User: Which surface of this DUF2383 domain-containing protein from Flavobacteriaceae does the nanobody cover?

Target sequence: MIHTDETTKETVSTLEGLISILEDGKLGYTNAAEHVENPAIKADFLEYARERALFIVEIQDEINKLGKSTDTSGGGPLGALHRTWIDIKSSFTGGDTEAIINACITGEEAAIEKYKMALEKNELELNQIAVVSKHLNSIENTLAKIKAKKLS

Starting nanobody: QVQLQESGGGLVQAGGSLRLSCAASGRTDSLLVMGWFRQAPGKEREFVAAIPLRVDSTKYVDSVKGRFTISRDNSKNTVYLEMNSLKPEDTAVYYCGAISVDFSGDNVEELYPYWGQGTQVTVSS

Computed backbone of the complex, before any changes:
């Protein structure tokens, strides 16, 4: 099925919004790993950053499949995840592992909400729904793992 | 590793209703999306409806909007397609489909499609 130009622009904009939260999360986990001392937690955070990088590529692939139907679709300037992970990153100073874990929890909860909103907008095609659902499942699993670190 | 079994097809008069069921078994904890496709004789298989399993959202092909409803039970193991105001052009074999996720061995998550055997729906005028 061929989308109209306006429908494709909305789908691309939604996917670019997901790229923005993923890029912020990748940087957030990279910085969290830099400031946490526990080697096991540091390794986990680096793995989560790597996972976010893979997700970005998968969303970029879905945008490419839409044929880049507009010249304005590149990295939408308003994909502003402004304030989500950037605000949380400022909590990493001092090396307080509990504070860093809490900041990562907040960031992942924001990412999960963004992903759920993307699925609920009903603008995605089946291929995008499958990819976005896979990411949501993985991010929810990561959140559970991070929360478990507080209890151990 | 996921098996899908449809039921509920049959013969119905135009204007009537049917409810299809799709039961998933096996490794159902890995399911992400379930849905329905249909194939009329001599036609390509076409999308009918889908439900992502982690949000409260549904997607339909335009020709069935307002007439068909996809839903799931709380266990997430069974998905339903309630078909109302059926028309002869709805005659087809209806297939349940699912997308699951699994690791391909190196922390790489991949999507795996699964299909049921199909159930015949025949709408007579």
């Amino acid at each position: 099925m061929i989308h109209t130009d306006e429908t494709t622009k909305e789908t691309v904009s939604t996917l670019e919004g997901l790229i923005s939260i993923l890029e912020d999360g990748k940087l957030g986990y990279t910085n969290a790993a830099e400031h946490v001392e526990n080697p096991a937690i540091k390794a986990d955070f680096l793995e989560y950053a790597r996972e976010r990088a893979l997700f970005i590529v998968e969303i970029q692939d879905e945008i490419n499949k839409l044929g880049k139907s507009t010249d304005t679709s590149g990295g939408g300037p308003l994909g502003a995840l402004h304030r989500t992970w950037i605000d949380i990153k400022s909590s990493f100073t001092g090396g307080d592992t509990e504070a860093i874990i809490n900041a990562c929890i907040t960031g992942e909860e924001a990412a999960i909400e963004k992903y759920k909103m993307a699925l609920e907008k009903n603008e995605l095609e089946l291929n995008q729904i499958a990819v976005v659902s896979k990411h949501l499942n993985s991010i929810e699993n990561t959140l559970a793992k991070i929360k478990a670190k507080k209890l151990s | 590793q996921v098996q899908l079994q449809e039921s509920g097809g049959g013969l119905v008069q135009a204007g009537g209703s049917l409810r299809l069921s799709c039961a998933a078994s096996g490794r159902t904890d890995s399911l992400l999306v379930m849905g329905w496709f249909r194939q009329a004789p001599g036609k390509e298989r076409e999308f009918v409806a889908a439900i992502p399993l982690r949000v409260d959202s549904t997607k339909y092909v335009d020709s069935v909007k307002g007439r068909f409803t996809i839903s799931r039970d709380n266990s997430k193991n069974t998905v339903y397609l309630e078909m109302n105001s059926l028309k002869p052009e709805d005659t087809a074999v209806y297939y349940c489909g699912a997308i699951s996720v699994d690791f391909s061995g190196d922390n790489v998550e991949e999507l795996y499609p699964y299909w049921g055997q199909g159930t015949q729906v025949t709408v007579s005028s």

Reply: It covers a mostly helical face, chiefly from Lys116 to Glu140, where the target's hydrophobic Leu119, Leu126, Ile129 and Ala130 lie among polar and charged residues. All three CDR loops and framework Phe47 of the binder make contact. Numbering is sequential along each chain, not an antibody scheme. Structures and outcomes alike are computed, and no binding has been measured.

User: Taking this binder as the parent, what does p.Ser57Ala do?

Reply: The modelled interface is essentially unchanged, so the parent stays. In CDR2, Ser57 hydrogen-bonds to the backbone of target Leu119, whereas alanine rests against Glu120. That bond appears dispensable.

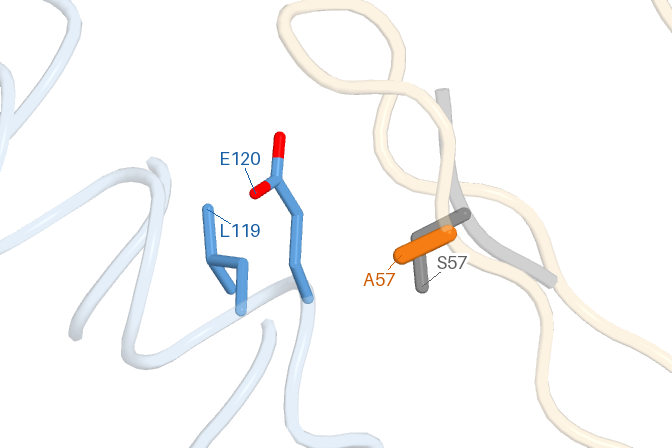
The site of p.Ser57Ala, with the old side chain gray, the new one orange and target Leu119 and Glu120 blue. Each close-up shows one of several predicted models, with close polar atoms joined by dashes; only those that persist from model to model count as bonds in the text.

User: What about p.Val55Met + p.Asn107Lys?

Reply: The modelled interface deteriorates sharply, and the pair is dropped. In the parent, CDR2 Val55 sits against target Lys116 and Leu119, and CDR3 Asn107 hydrogen-bonds to Glu47. Both replacements are longer and might not fit, but the variant cannot be placed reliably, leaving the cause open.

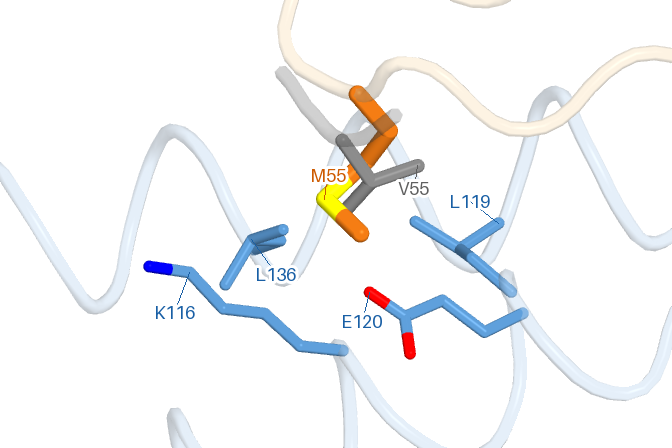
The p.Val55Met substitution near target Lys116, Leu119 and Glu120.

User: And p.Pro52Arg + p.Lys59Asn + p.Val101Ser?

Reply: A large deterioration follows, with no dependable binding position. The parent's Pro52 meets target Ile129, Lys59 hydrogen-bonds to the Leu124 backbone, and CDR3 Val101 leans on Lys134. A charge beside Ile129, a shorter reach or lost packing could each hurt.

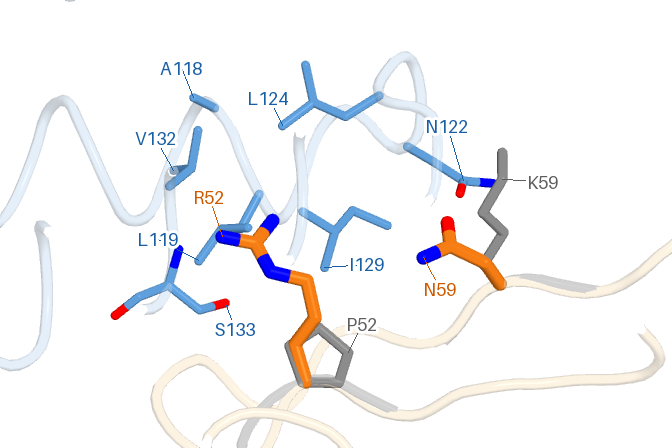
The p.Pro52Arg and p.Lys59Asn substitutions laid onto the parent's pose, near target Leu119, Leu124 and Ile129.

User: How does p.Leu32Tyr + p.Val33Leu + p.Arg54Gln fare?

Reply: The modelled interface deteriorates severely. In the parent's CDR1, Leu32 lies against target Ser133, Lys134 and Asn137, while Val33 grazes Ile129, Ala130 and Ser133. CDR2 Arg54 hydrogen-bonds to Asn137 and forms a salt bridge with Glu140. Enlarging CDR1 may crowd the helix, but the variant's placement is too uncertain to blame any one substitution.

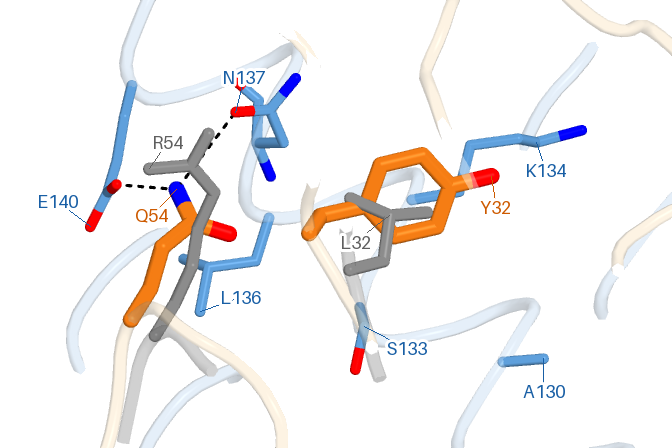
The p.Leu32Tyr and p.Arg54Gln substitutions near target Ser133, Lys134, Asn137 and Glu140.

User: What happens with p.Glu109Arg + p.Leu111Ile?

Reply: This pair makes the modelled interface deteriorate. In CDR3, Glu109 hydrogen-bonds to target Ser138 and, through its backbone, to Lys134; arginine only skims that area. Ile111 keeps leucine's contacts with Ala130 and Lys134, so suspicion falls on position 109, though it is not isolated.

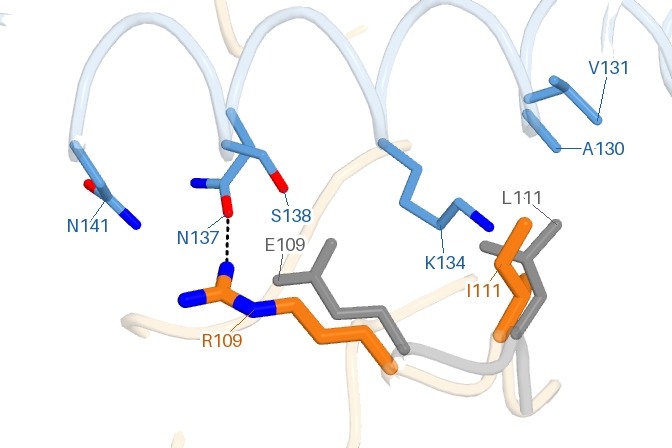
The p.Glu109Arg and p.Leu111Ile substitutions near target Ala130, Lys134 and Ser138.

User: What does p.Pro52Asn do?

Reply: It causes a steep deterioration of the modelled interface. Asparagine gains a hydrogen bond to target Ser133 but gives up proline's contact with Ile129. This CDR2 position probably needs nonpolar packing more than a polar bond.

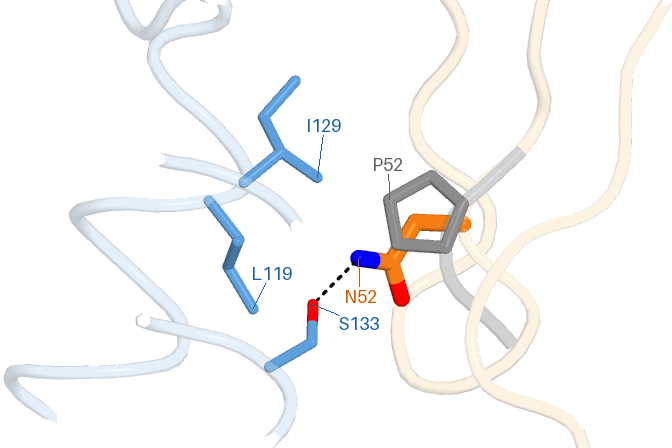
The p.Pro52Asn substitution beside target Leu119, Ile129 and Ser133.

User: And p.Glu109Thr?

Reply: The modelled interface deteriorates, so the starting binder remains the parent. Threonine just brushes target Glu58 and Lys134, without glutamate's hydrogen bonds to Lys134 and Ser138. In this parent, those bonds may help steady CDR3.

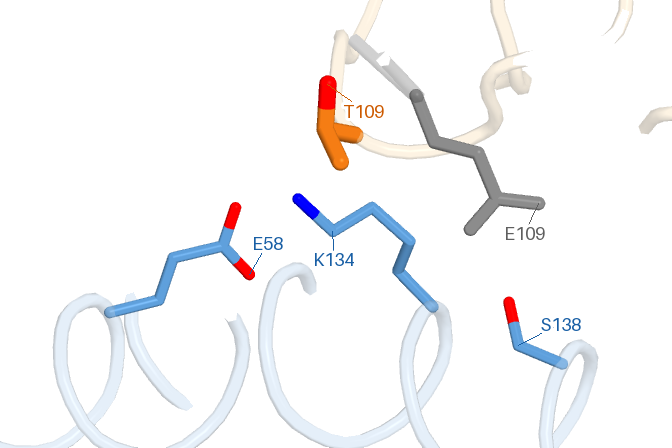
The p.Glu109Thr substitution near target Glu58, Lys134 and Ser138.

User: What comes of p.Arg54Trp?

Reply: A heavy deterioration comes of it. Tryptophan still meets target Asn137, but loses the hydrogen bond and the Glu140 salt bridge. The whole binder shifts: its Leu32 leaves Ser133 and Asn137 for Ala130, and its Phe47 releases Leu126. That suggests the rigid ring is too bulky here.

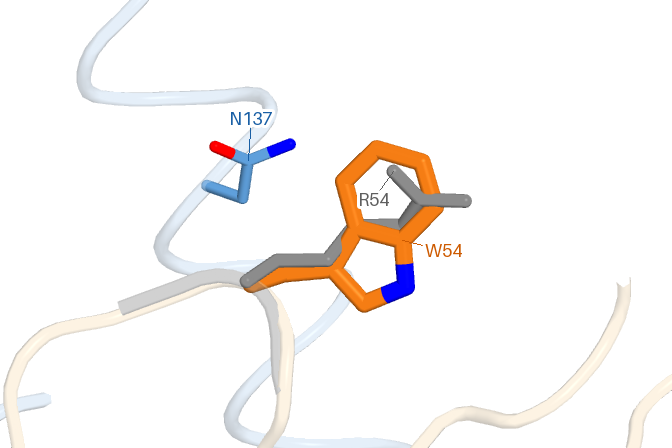
The p.Arg54Trp substitution beside target Asn137, with the parent laid onto the new pose.

User: How about p.Pro52Ile + p.Asp102Arg?

Reply: The modelled interface improves, and this variant becomes the parent. Ile52 keeps the contact with target Ile129 and also reaches Leu119, plausibly filling the hydrophobic patch better. Neither residue at CDR3 position 102 touches the target consistently, which points toward isoleucine without proving it responsible.

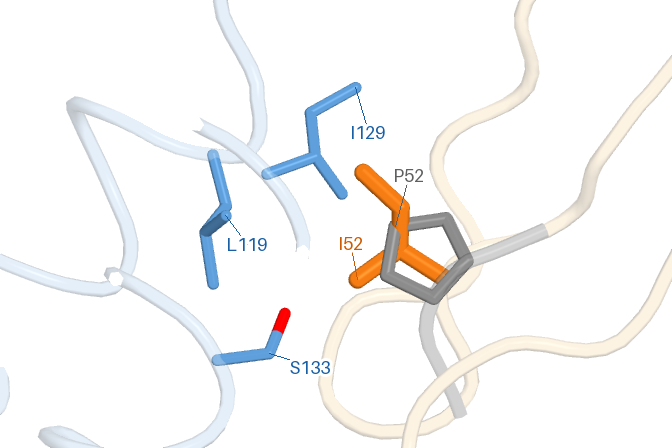
The p.Pro52Ile substitution beside target Leu119, Ile129 and Ser133.

User: What does p.Ile52Pro + p.Arg54Met + p.Val101Pro do?

Reply: The modelled interface stays about level, and the parent is retained. Pro52 loses target Leu119, and Pro101 has only a faint contact with Lys134. Met54 replaces arginine's polar bonds with packing along Leu136, Asn137 and Glu140. Elsewhere, binder Phe37 gains Leu126 and Lys59 gains Ile129. Gains and losses may cancel.

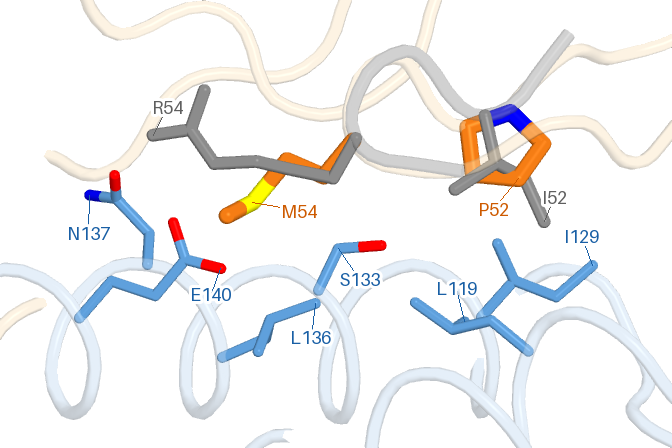
The p.Ile52Pro and p.Arg54Met substitutions near target Leu119, Ile129, Leu136 and Glu140.

User: And p.Arg54Met alone?

Reply: On its own it improves the modelled interface and is carried forward. The hydrogen bond to target Asn137 and salt bridge to Glu140 disappear, while methionine lies along both residues and Leu136. Exposed salt bridges often contribute little because water competes for the charges, so a flexible, uncharged chain may suit this spot better. The prolines in the previous variant apparently offset this gain.

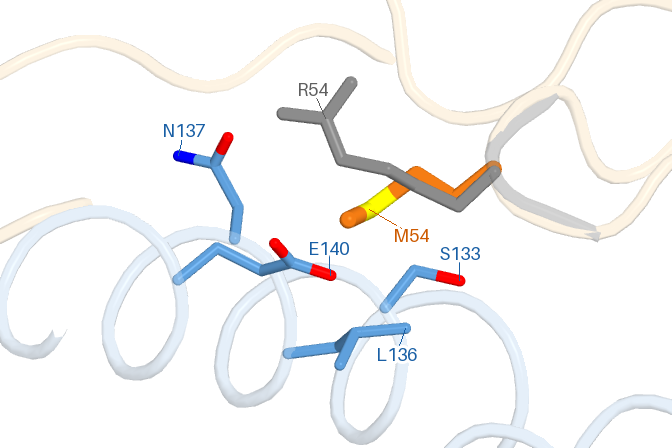
The p.Arg54Met substitution beside target Leu136, Asn137 and Glu140.

User: What about p.Ile52Leu + p.Lys59Thr + p.Ile99Val?

Reply: The modelled interface deteriorates drastically, with no credible arrangement of the complex. In the parent, Ile52 spans target Leu119 and Ile129, Lys59 bonds to the Leu124 backbone, and CDR3 Ile99 covers Ala130. Threonine is probably too short for that bond. Both variants that shorten Lys59 fare badly, but both also alter position 52, so its role remains unproven.

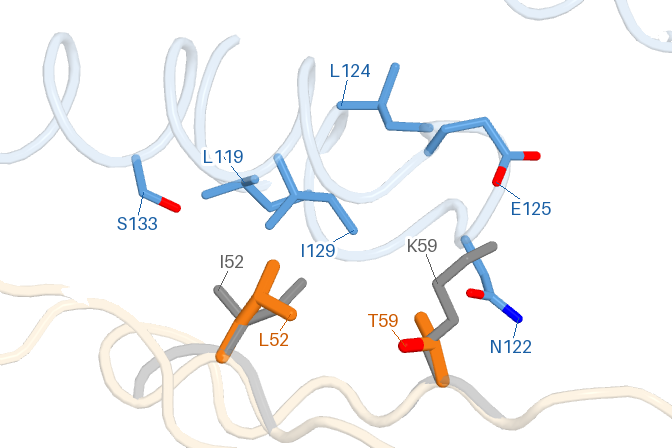
The p.Ile52Leu and p.Lys59Thr substitutions laid onto the parent's pose, near target Leu119, Leu124 and Ile129.

User: How does p.Met54Gln + p.Arg102Asp + p.Glu109Leu compare?

Reply: It makes no appreciable difference, so the parent stands. Gln54 exchanges methionine's contacts with target Asn137 and Glu140 for a hydrogen bond to the Ser133 backbone, while still touching Leu136. Leu109 loses glutamate's bonds, and position 102 remains out of steady contact. Binder Phe103 gains Ala130 and Val131 as Leu111 loses Val131 and Lys134. The new contacts may compensate for the losses.

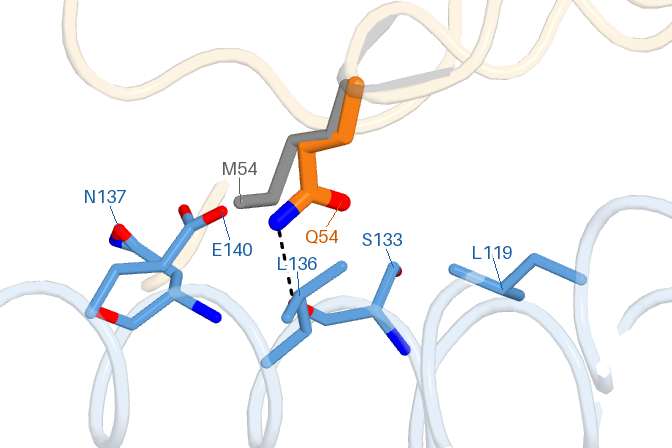
The p.Met54Gln substitution near target Ser133, Leu136, Asn137 and Glu140.

User: And p.Met54Gln + p.Ser57Ala + p.Tyr112Phe?

Reply: Together they improve the modelled interface, giving a new parent. Gln54 again bonds to the target's Ser133 backbone and nestles against Ser133 and Leu136. Ala57, like serine in the parent, only brushes Leu119 and Glu120. CDR3 Phe112 lightly touches Leu126, which tyrosine does not steadily reach.

Binder Phe103 also settles onto Ala130, Val131 and Lys134, although Glu109 loses its Ser138 bond, Val55 leaves Leu119 and Leu111 leaves Ala130. The glutamine bond and the repacked CDR3 are plausible contributors, but no substitution earns the credit alone.

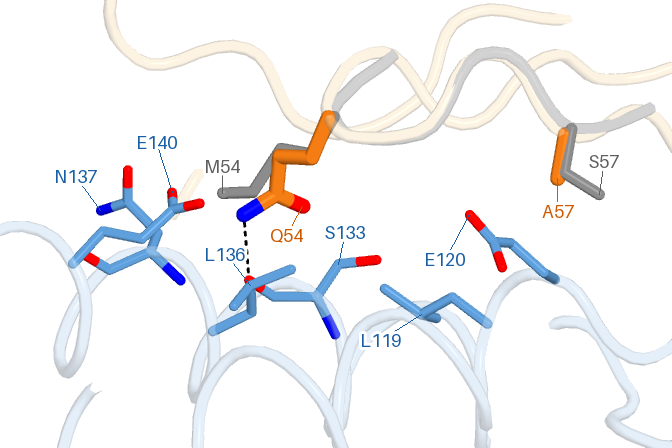
The p.Met54Gln and p.Ser57Ala substitutions near target Leu119, Glu120, Ser133 and Leu136.

User: What does p.Gln54Ile + p.Ile99Thr + p.Asp106Ser do?

Reply: With these, the modelled interface deteriorates, and they are not kept. Ile54 retains target Leu136 but cannot hydrogen-bond through its side chain to Ser133, and Thr99 loses Ala130. CDR3 Asp106, though close to the like-charged Glu62, forms a salt bridge with Lys65 and bonds through its backbone to Asn127; serine keeps only glancing contact. Any of these losses could contribute.

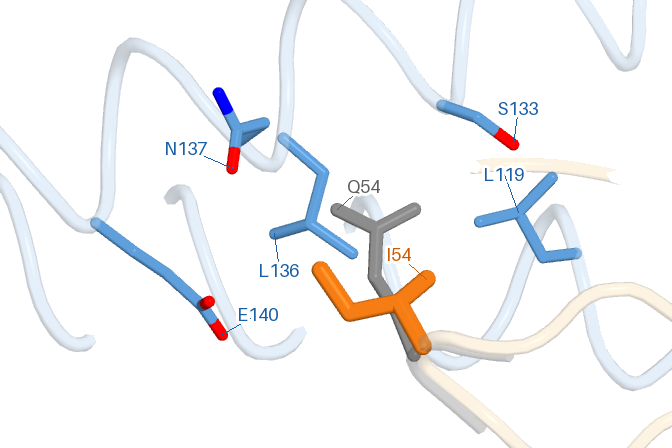
The p.Gln54Ile substitution near target Ser133, Leu136 and Asn137.

User: Which design is best overall?

Reply: It is the one carrying p.Pro52Ile + p.Arg54Gln + p.Ser57Ala + p.Asp102Arg + p.Tyr112Phe. Its interface is confidently modelled and greatly improved over the start.

Final nanobody: QVQLQESGGGLVQAGGSLRLSCAASGRTDSLLVMGWFRQAPGKEREFVAAIILQVDATKYVDSVKGRFTISRDNSKNTVYLEMNSLKPEDTAVYYCGAISVRFSGDNVEELFPYWGQGTQVTVSS

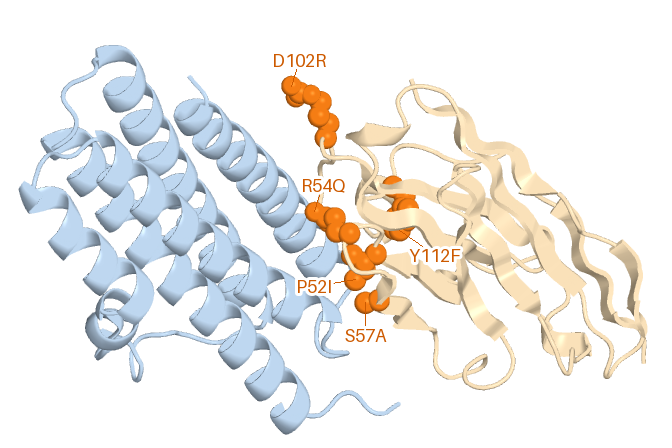
The whole final complex, with the target pale blue, the binder pale orange and side chains that differ from the start as orange spheres.

User: What does this target want from a binder?

Reply: The predictions favor nonpolar cover for its hydrophobic patches: binder Ile52 on Leu119 and Ile129, Phe47 and Leu111 on Leu126, Ile99 on Ala130, and Phe103 across Ala130, Val131 and Lys134. Leu32 and Val55 add packing on the helices. At position 54 they favor a flexible, uncharged side chain reaching target Leu136, either methionine or, in the best combination, glutamine bonded to the Ser133 backbone.

Binder Lys59, bonded to the Leu124 backbone, and Asp106, paired with Lys65, look worth keeping, although neither is changed alone. Position 57 tolerates serine or alanine. Glu109 helps the starting binder but seems less important once CDR3 repacks.

The predictions argue most clearly against polar asparagine at 52 and bulky tryptophan at 54. Less certainly, they discourage enlarging binder residues 32, 33 and 55 or shortening 59 and 99.